User: The target is a transcriptional regulator from Legionella pneumophila, possibly a single domain of it.

Target: MNNLKEIQENRKVFFLLKEEQLVQQLIIKSLLKEHYMIEELAQIIGSQVATILSVQKGKSKLEQHTLNNLIHLFYQVNN

Starting minibinder: SRERRRLEKQLRFIEVALDLLAEEPGVDPADIAEGRRMVRRIRRSRNRRRAMRAFERHVRRLFRRLGLSDSFADLFLDILDELQ

All structures and binding effects discussed here come from computation rather than measurement.

The first trial makes the binder replacements F72M and I79V, both in helix 4. F72 rests against target E19, L22 and V23, and I79 against target F74. What happens?

Model: The pair is predicted to diminish binding sharply, and no reliable bound arrangement emerges. Methionine lacks the rigid ring and valine is shorter than isoleucine, so either could loosen the hydrophobic fit. The starting design remains the incumbent, the best so far.

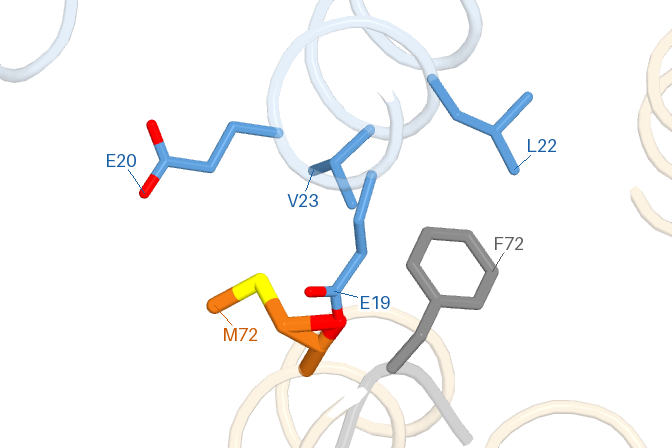
F72M near target E19, L22 and V23, with the old side chain gray, the new one orange and target residues blue. Throughout, dashed lines are the polar contacts of just the one model drawn; the text goes by what most predictions agree on, which may be fewer bonds.

User: What about D19G with F72E? Binder D19, in helix 1, has no lasting target contact, unlike F72.

Model: This variant comes out far behind in the prediction, with its placement uncertain. Glutamate would put a negative charge beside target E19 and a greasy patch, while glycine may weaken the helix.

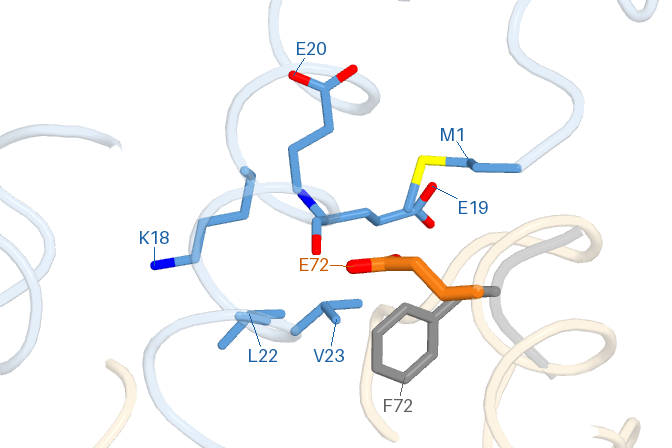
F72E overlaid on the incumbent's pose, near target E19, L22 and V23.

User: Next are L68A and I79Q. Binder L68, in a loop, only grazes target E19 and L22, while I79 meets target F74.

Model: Together they are expected to hurt badly, leaving no dependable complex. Polar glutamine is probably a poor partner for that aromatic ring, though the shortened loop residue may also matter.

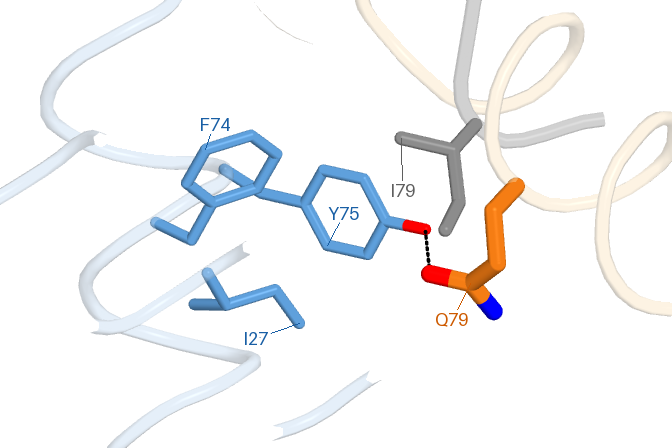
I79Q beside target I27, F74 and Y75.

User: Suppose R12K accompanies F72L. Binder R12, in helix 1, lies against target E34 and forms a salt bridge with it, and F72 covers target L22 and V23.

Model: The prediction puts this pair well behind, without a settled binding position. Lysine keeps the charge and leucine stays hydrophobic, so the shape of one or both original side chains may count.

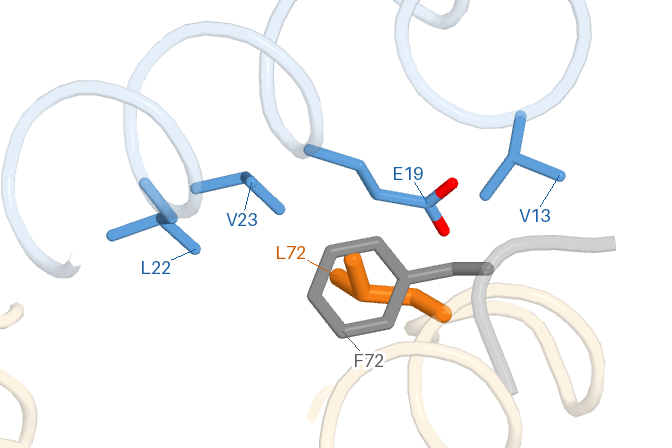
F72L among target E19, L22 and V23.

User: And D19E with F72N, changing the binder's noncontacting aspartate and its ring against target E19, L22 and V23?

Model: Binding is predicted to diminish greatly, and the docking becomes unclear. D19E is chemically mild, so suspicion falls on the small, polar asparagine, which would cover the hydrophobic patch poorly.

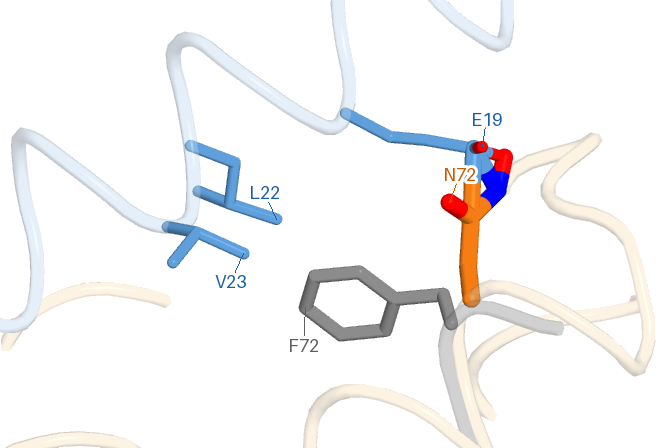
F72N facing target E19, L22 and V23.

User: How do F13L and L68A fare? Binder F13, in helix 1, sits against target L26, S30 and F74, while L68 brushes the target.

Model: They come out far behind in the prediction, with no trustworthy pose. Leucine may fill the space between target L26 and F74 less fully than a ring, but L68A could contribute too.

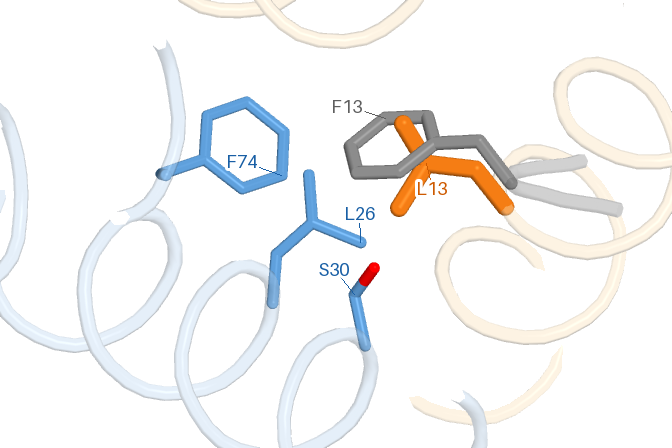
F13L with target L26, S30 and F74.

User: Now R12V joins L68A, altering the binder's partner for target E34 and its light touch on target L22.

Model: This is expected to hurt severely, and the binder finds no clear placement. Valine cannot make a salt bridge. However, every variant carrying L68A has fallen behind, so that leucine may matter more than its faint contacts suggest.

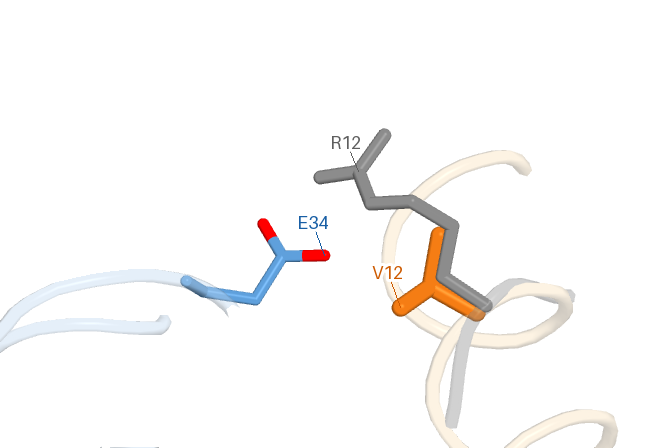
R12V opposite target E34.

User: What about L21D in helix 1 and D70A in helix 4? Neither binder residue touches the target consistently.

Model: They are predicted to diminish binding heavily, with no reliable complex. Contacts don't explain this. Possibly a charge in place of leucine disturbs the binder's own fold.

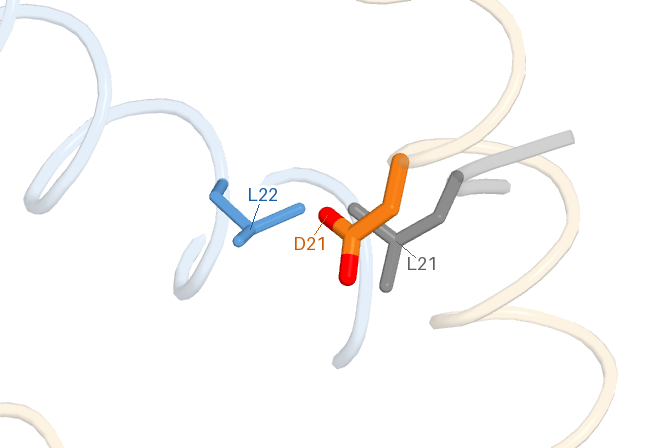
L21D with target L22.

User: Consider S71Y and Q84Y. Binder S71, in helix 4, has no regular target contact. Q84, at the chain's end, makes a backbone hydrogen bond with target N78 and leans on target N79.

Model: The double tyrosine variant lands far behind in the prediction, its position unresolved. A backbone bond needs no particular side chain, so crowding by either ring is a plausible cause.

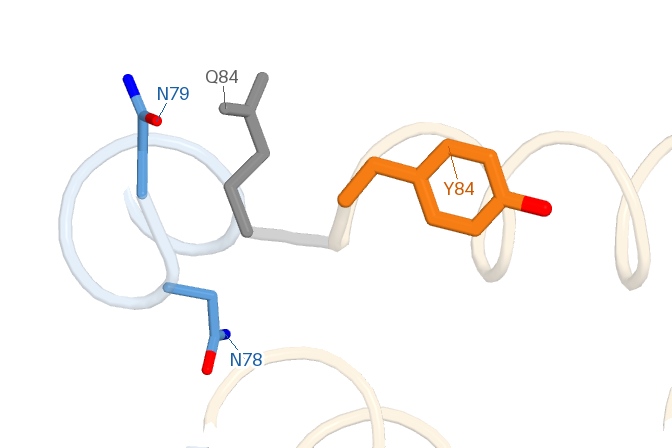
Q84Y next to target N78 and N79.

User: Then R12E with L21I? Binder R12 pairs with target E34, and L21 has no stable contact.

Model: The combination is expected to hurt a great deal, and no convincing pose appears. Reversing the charge would turn attraction to target E34 into repulsion, although branched isoleucine could also unsettle the helix.

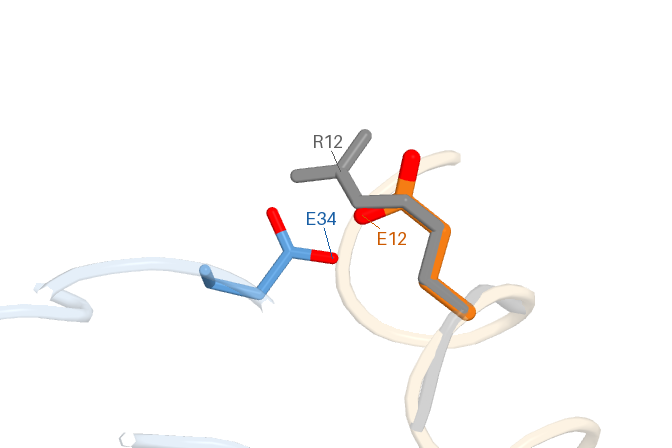
R12E overlaid on the incumbent's pose, near target E34.

User: What of I79Y and L83Q? Both original binder residues touch target F74, and L83, in the tail after helix 4, also meets target N78.

Model: They are predicted to diminish binding steeply, leaving the arrangement uncertain. Tyrosine may be too bulky here, and glutamine gives up hydrophobic surface.

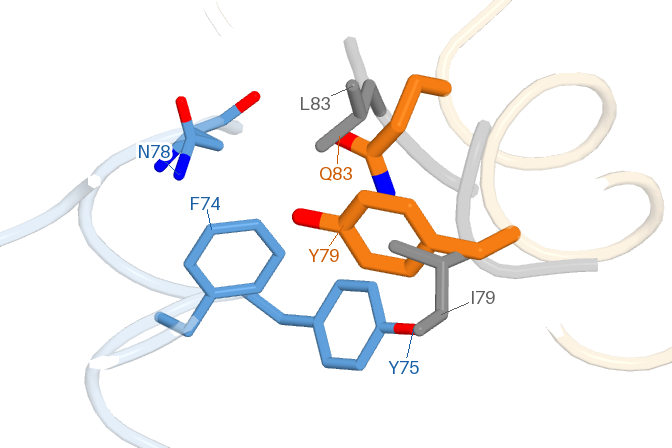
I79Y and L83Q overlaid on the incumbent's pose, near target F74, Y75 and N78.

User: What of E82S and L83I? Binder E82, in helix 4, lies against target Y75, and L83 against target F74 and N78.

Model: They are predicted to boost binding greatly, and this becomes the incumbent. S82 keeps target Y75 and adds M1, while I83 keeps only target N78. Elsewhere, binder F72 gains target F15 and binder L75 loses target V23. A smaller, uncharged residue at 82 and a reshaped one at 83 may let the helix settle better, but neither can be credited alone.

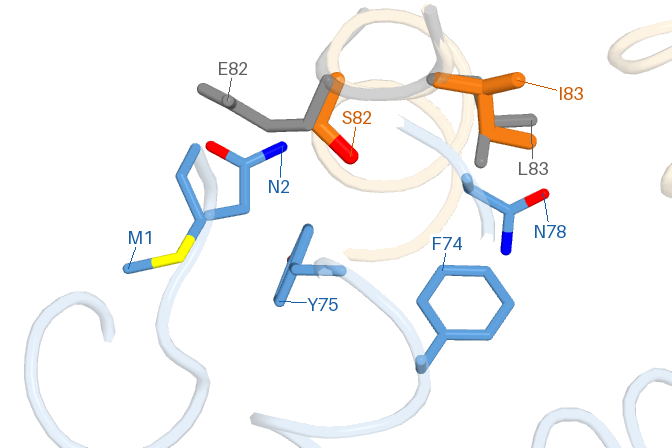
E82S and L83I near target M1, F74, Y75 and N78, with the old binder overlaid on the new pose.

User: On that incumbent, what do V16I and F72M do? Binder V16, in helix 1, contacts target L26, K29 and S30, and F72 now meets target F15, E19, L22 and V23.

Model: The variant comes out far behind in the prediction and lacks a dependable pose. Isoleucine may overfill a snug site, while methionine again sacrifices the ring.

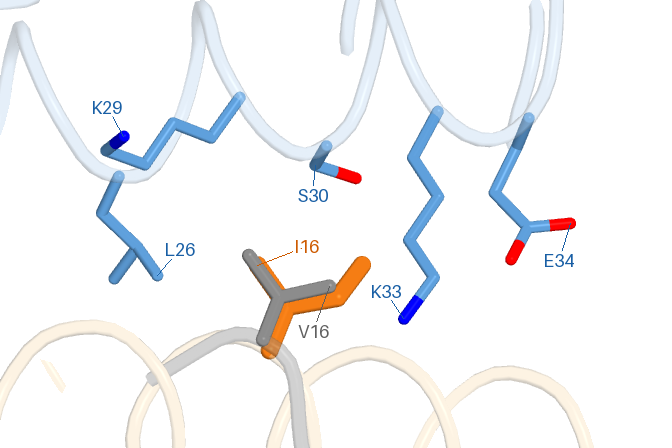
V16I near target L26, K29 and S30.

User: And R12I with F72I, replacing the binder's salt bridge partner for target E34 and its ring beside target F15?

Model: Both together are expected to hurt badly, with no clear docking. Isoleucine offers neither charge nor a flat face. Every replacement of F72 has fared poorly, suggesting that the ring matters, though each came with a second change.

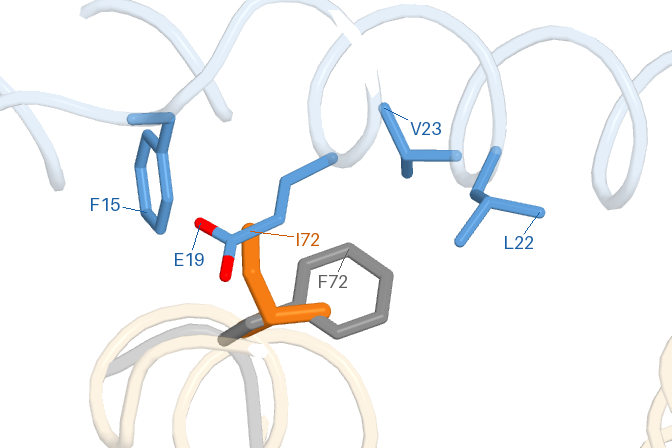
F72I overlaid on the incumbent's pose, near target F15, E19, L22 and V23.

User: Next come S71I and Q84I. Binder S71 now skims target V13 and F15, and Q84 still meets target N78 and N79.

Model: Binding is predicted to diminish markedly, and the placement is unreliable. As with the tyrosines, position 71 may lack room, or the chain's end may suit a polar residue better.

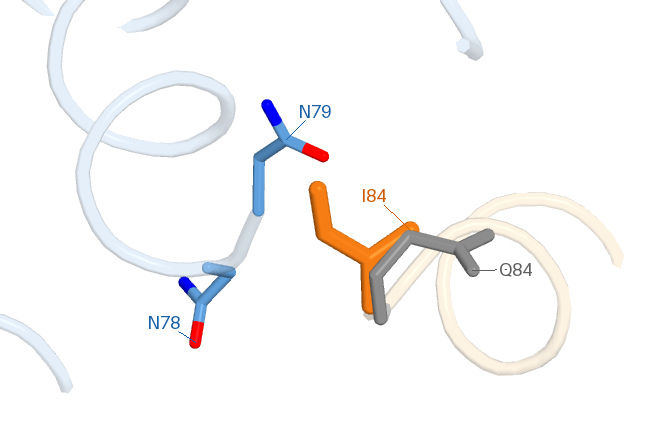
Q84I overlaid on the incumbent's pose, near target N78 and N79.

User: How about S69D with S71F? Binder S69, in the loop before helix 4, hydrogen bonds to target E19 through its backbone and side chain, while S71 just reaches target V13 and F15.

Model: This pair falls far behind in the prediction, without a credible pose. Aspartate would remove the hydroxyl donor and probably repel target E19, and phenylalanine again adds bulk at 71.

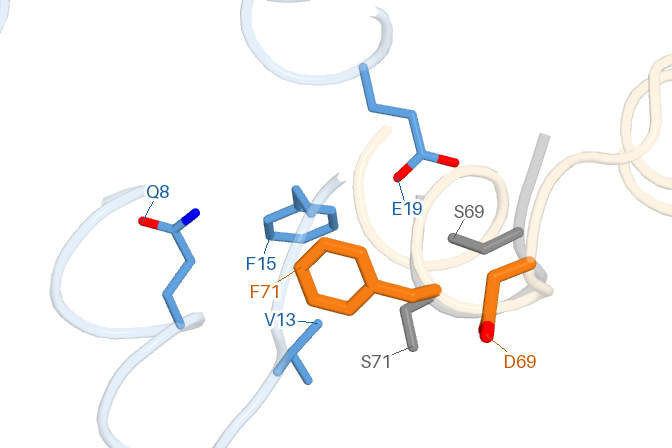
S69D and S71F overlaid on the incumbent's pose, near target V13, F15 and E19.

User: What happens with D78N and S82V? Binder D78, in helix 4, touches target N2 and forms a salt bridge with target R11. S82 touches target M1 and Y75.

Model: They are expected to hurt substantially. Binder N78 holds no consistent contact, and V82 keeps only target Y75. Binder R12 regains close contact with target E34, and binder L75 with target V23, evidently without compensating. The lost salt bridge is a likely cause, though valine also suits helices only modestly and may fit poorly.

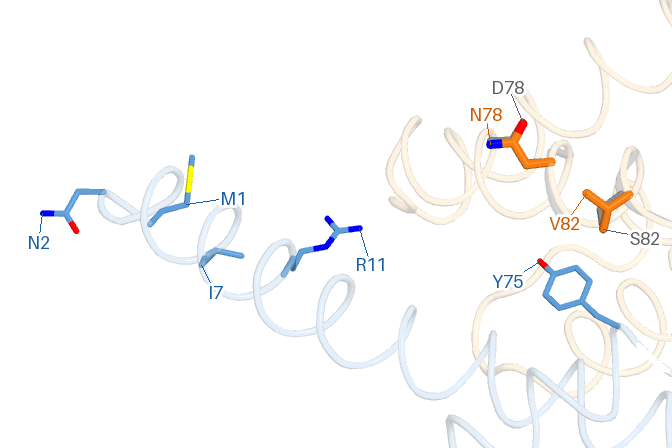
D78N and S82V with target M1, N2, R11 and Y75.

User: And N47D with S71A? Binder N47 sits in a loop with no steady hold on the target, and S71 grazes target V13 and F15.

Model: This variant comes out plainly ahead in the prediction and becomes the incumbent. D47 makes no lasting contact either, and A71 only brushes target F15. Binder I79 gains target L4, while S82 loses target M1. Alanine is small and favors helices, which may steady helix 4 without crowding, but a contribution from N47D cannot be excluded.

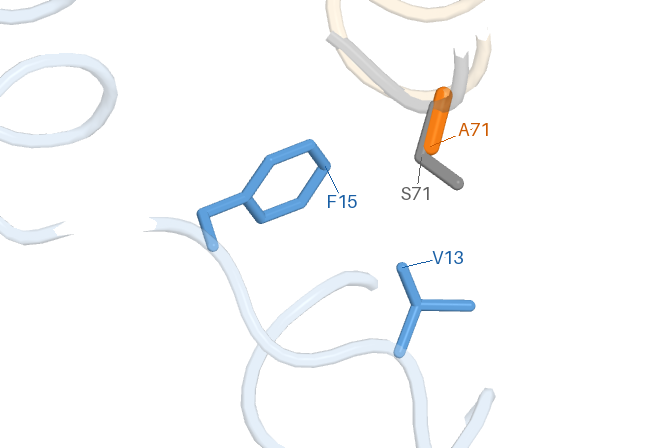
S71A beside target V13 and F15.

User: Which design is best overall, and what does this target want?

Model: The best carries E82S, L83I, N47D and S71A. It comes out far ahead of the start in the prediction, with a confidently modelled interface.

Final design: SRERRRLEKQLRFIEVALDLLAEEPGVDPADIAEGRRMVRRIRRSRDRRRAMRAFERHVRRLFRRLGLSDAFADLFLDILDSIQ

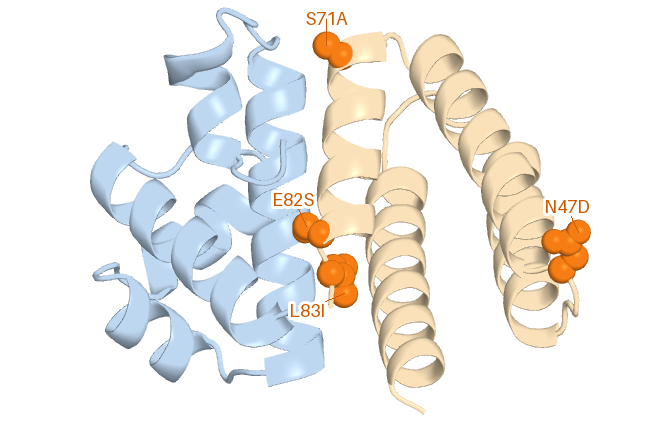
The final complex, with the target pale blue, the binder pale orange and side chains that differ from the start as orange spheres.

The predictions favor a hydrophobic face built from two binder helices. In helix 1, F13, V16, A17 and L20 gather around target L26, joined by F76 from helix 4. Binder F72 covers target F15, E19 and L22, with L68 also on L22. Binder L75 meets target L4, I7, F15 and V23, and I79 meets target L4 and F74.

Around that face, they favor matched polar partners: binder R12 for target E34, binder E24 for target K18 and binder S69 for target E19. Keeping binder D78 also looks prudent, although its salt bridge is not among the final contacts. At the chain's end, binder S82 meets target Y75, I83 meets target N78, and Q84 meets target N78 and N79.

Because replacements came in pairs, individual preferences remain inferences. The predictions favor a small residue at binder position 71 and argue against losing the rings at 13 and 72, shortening L68, exchanging I79, or placing acidic side chains opposite target E19 and E34.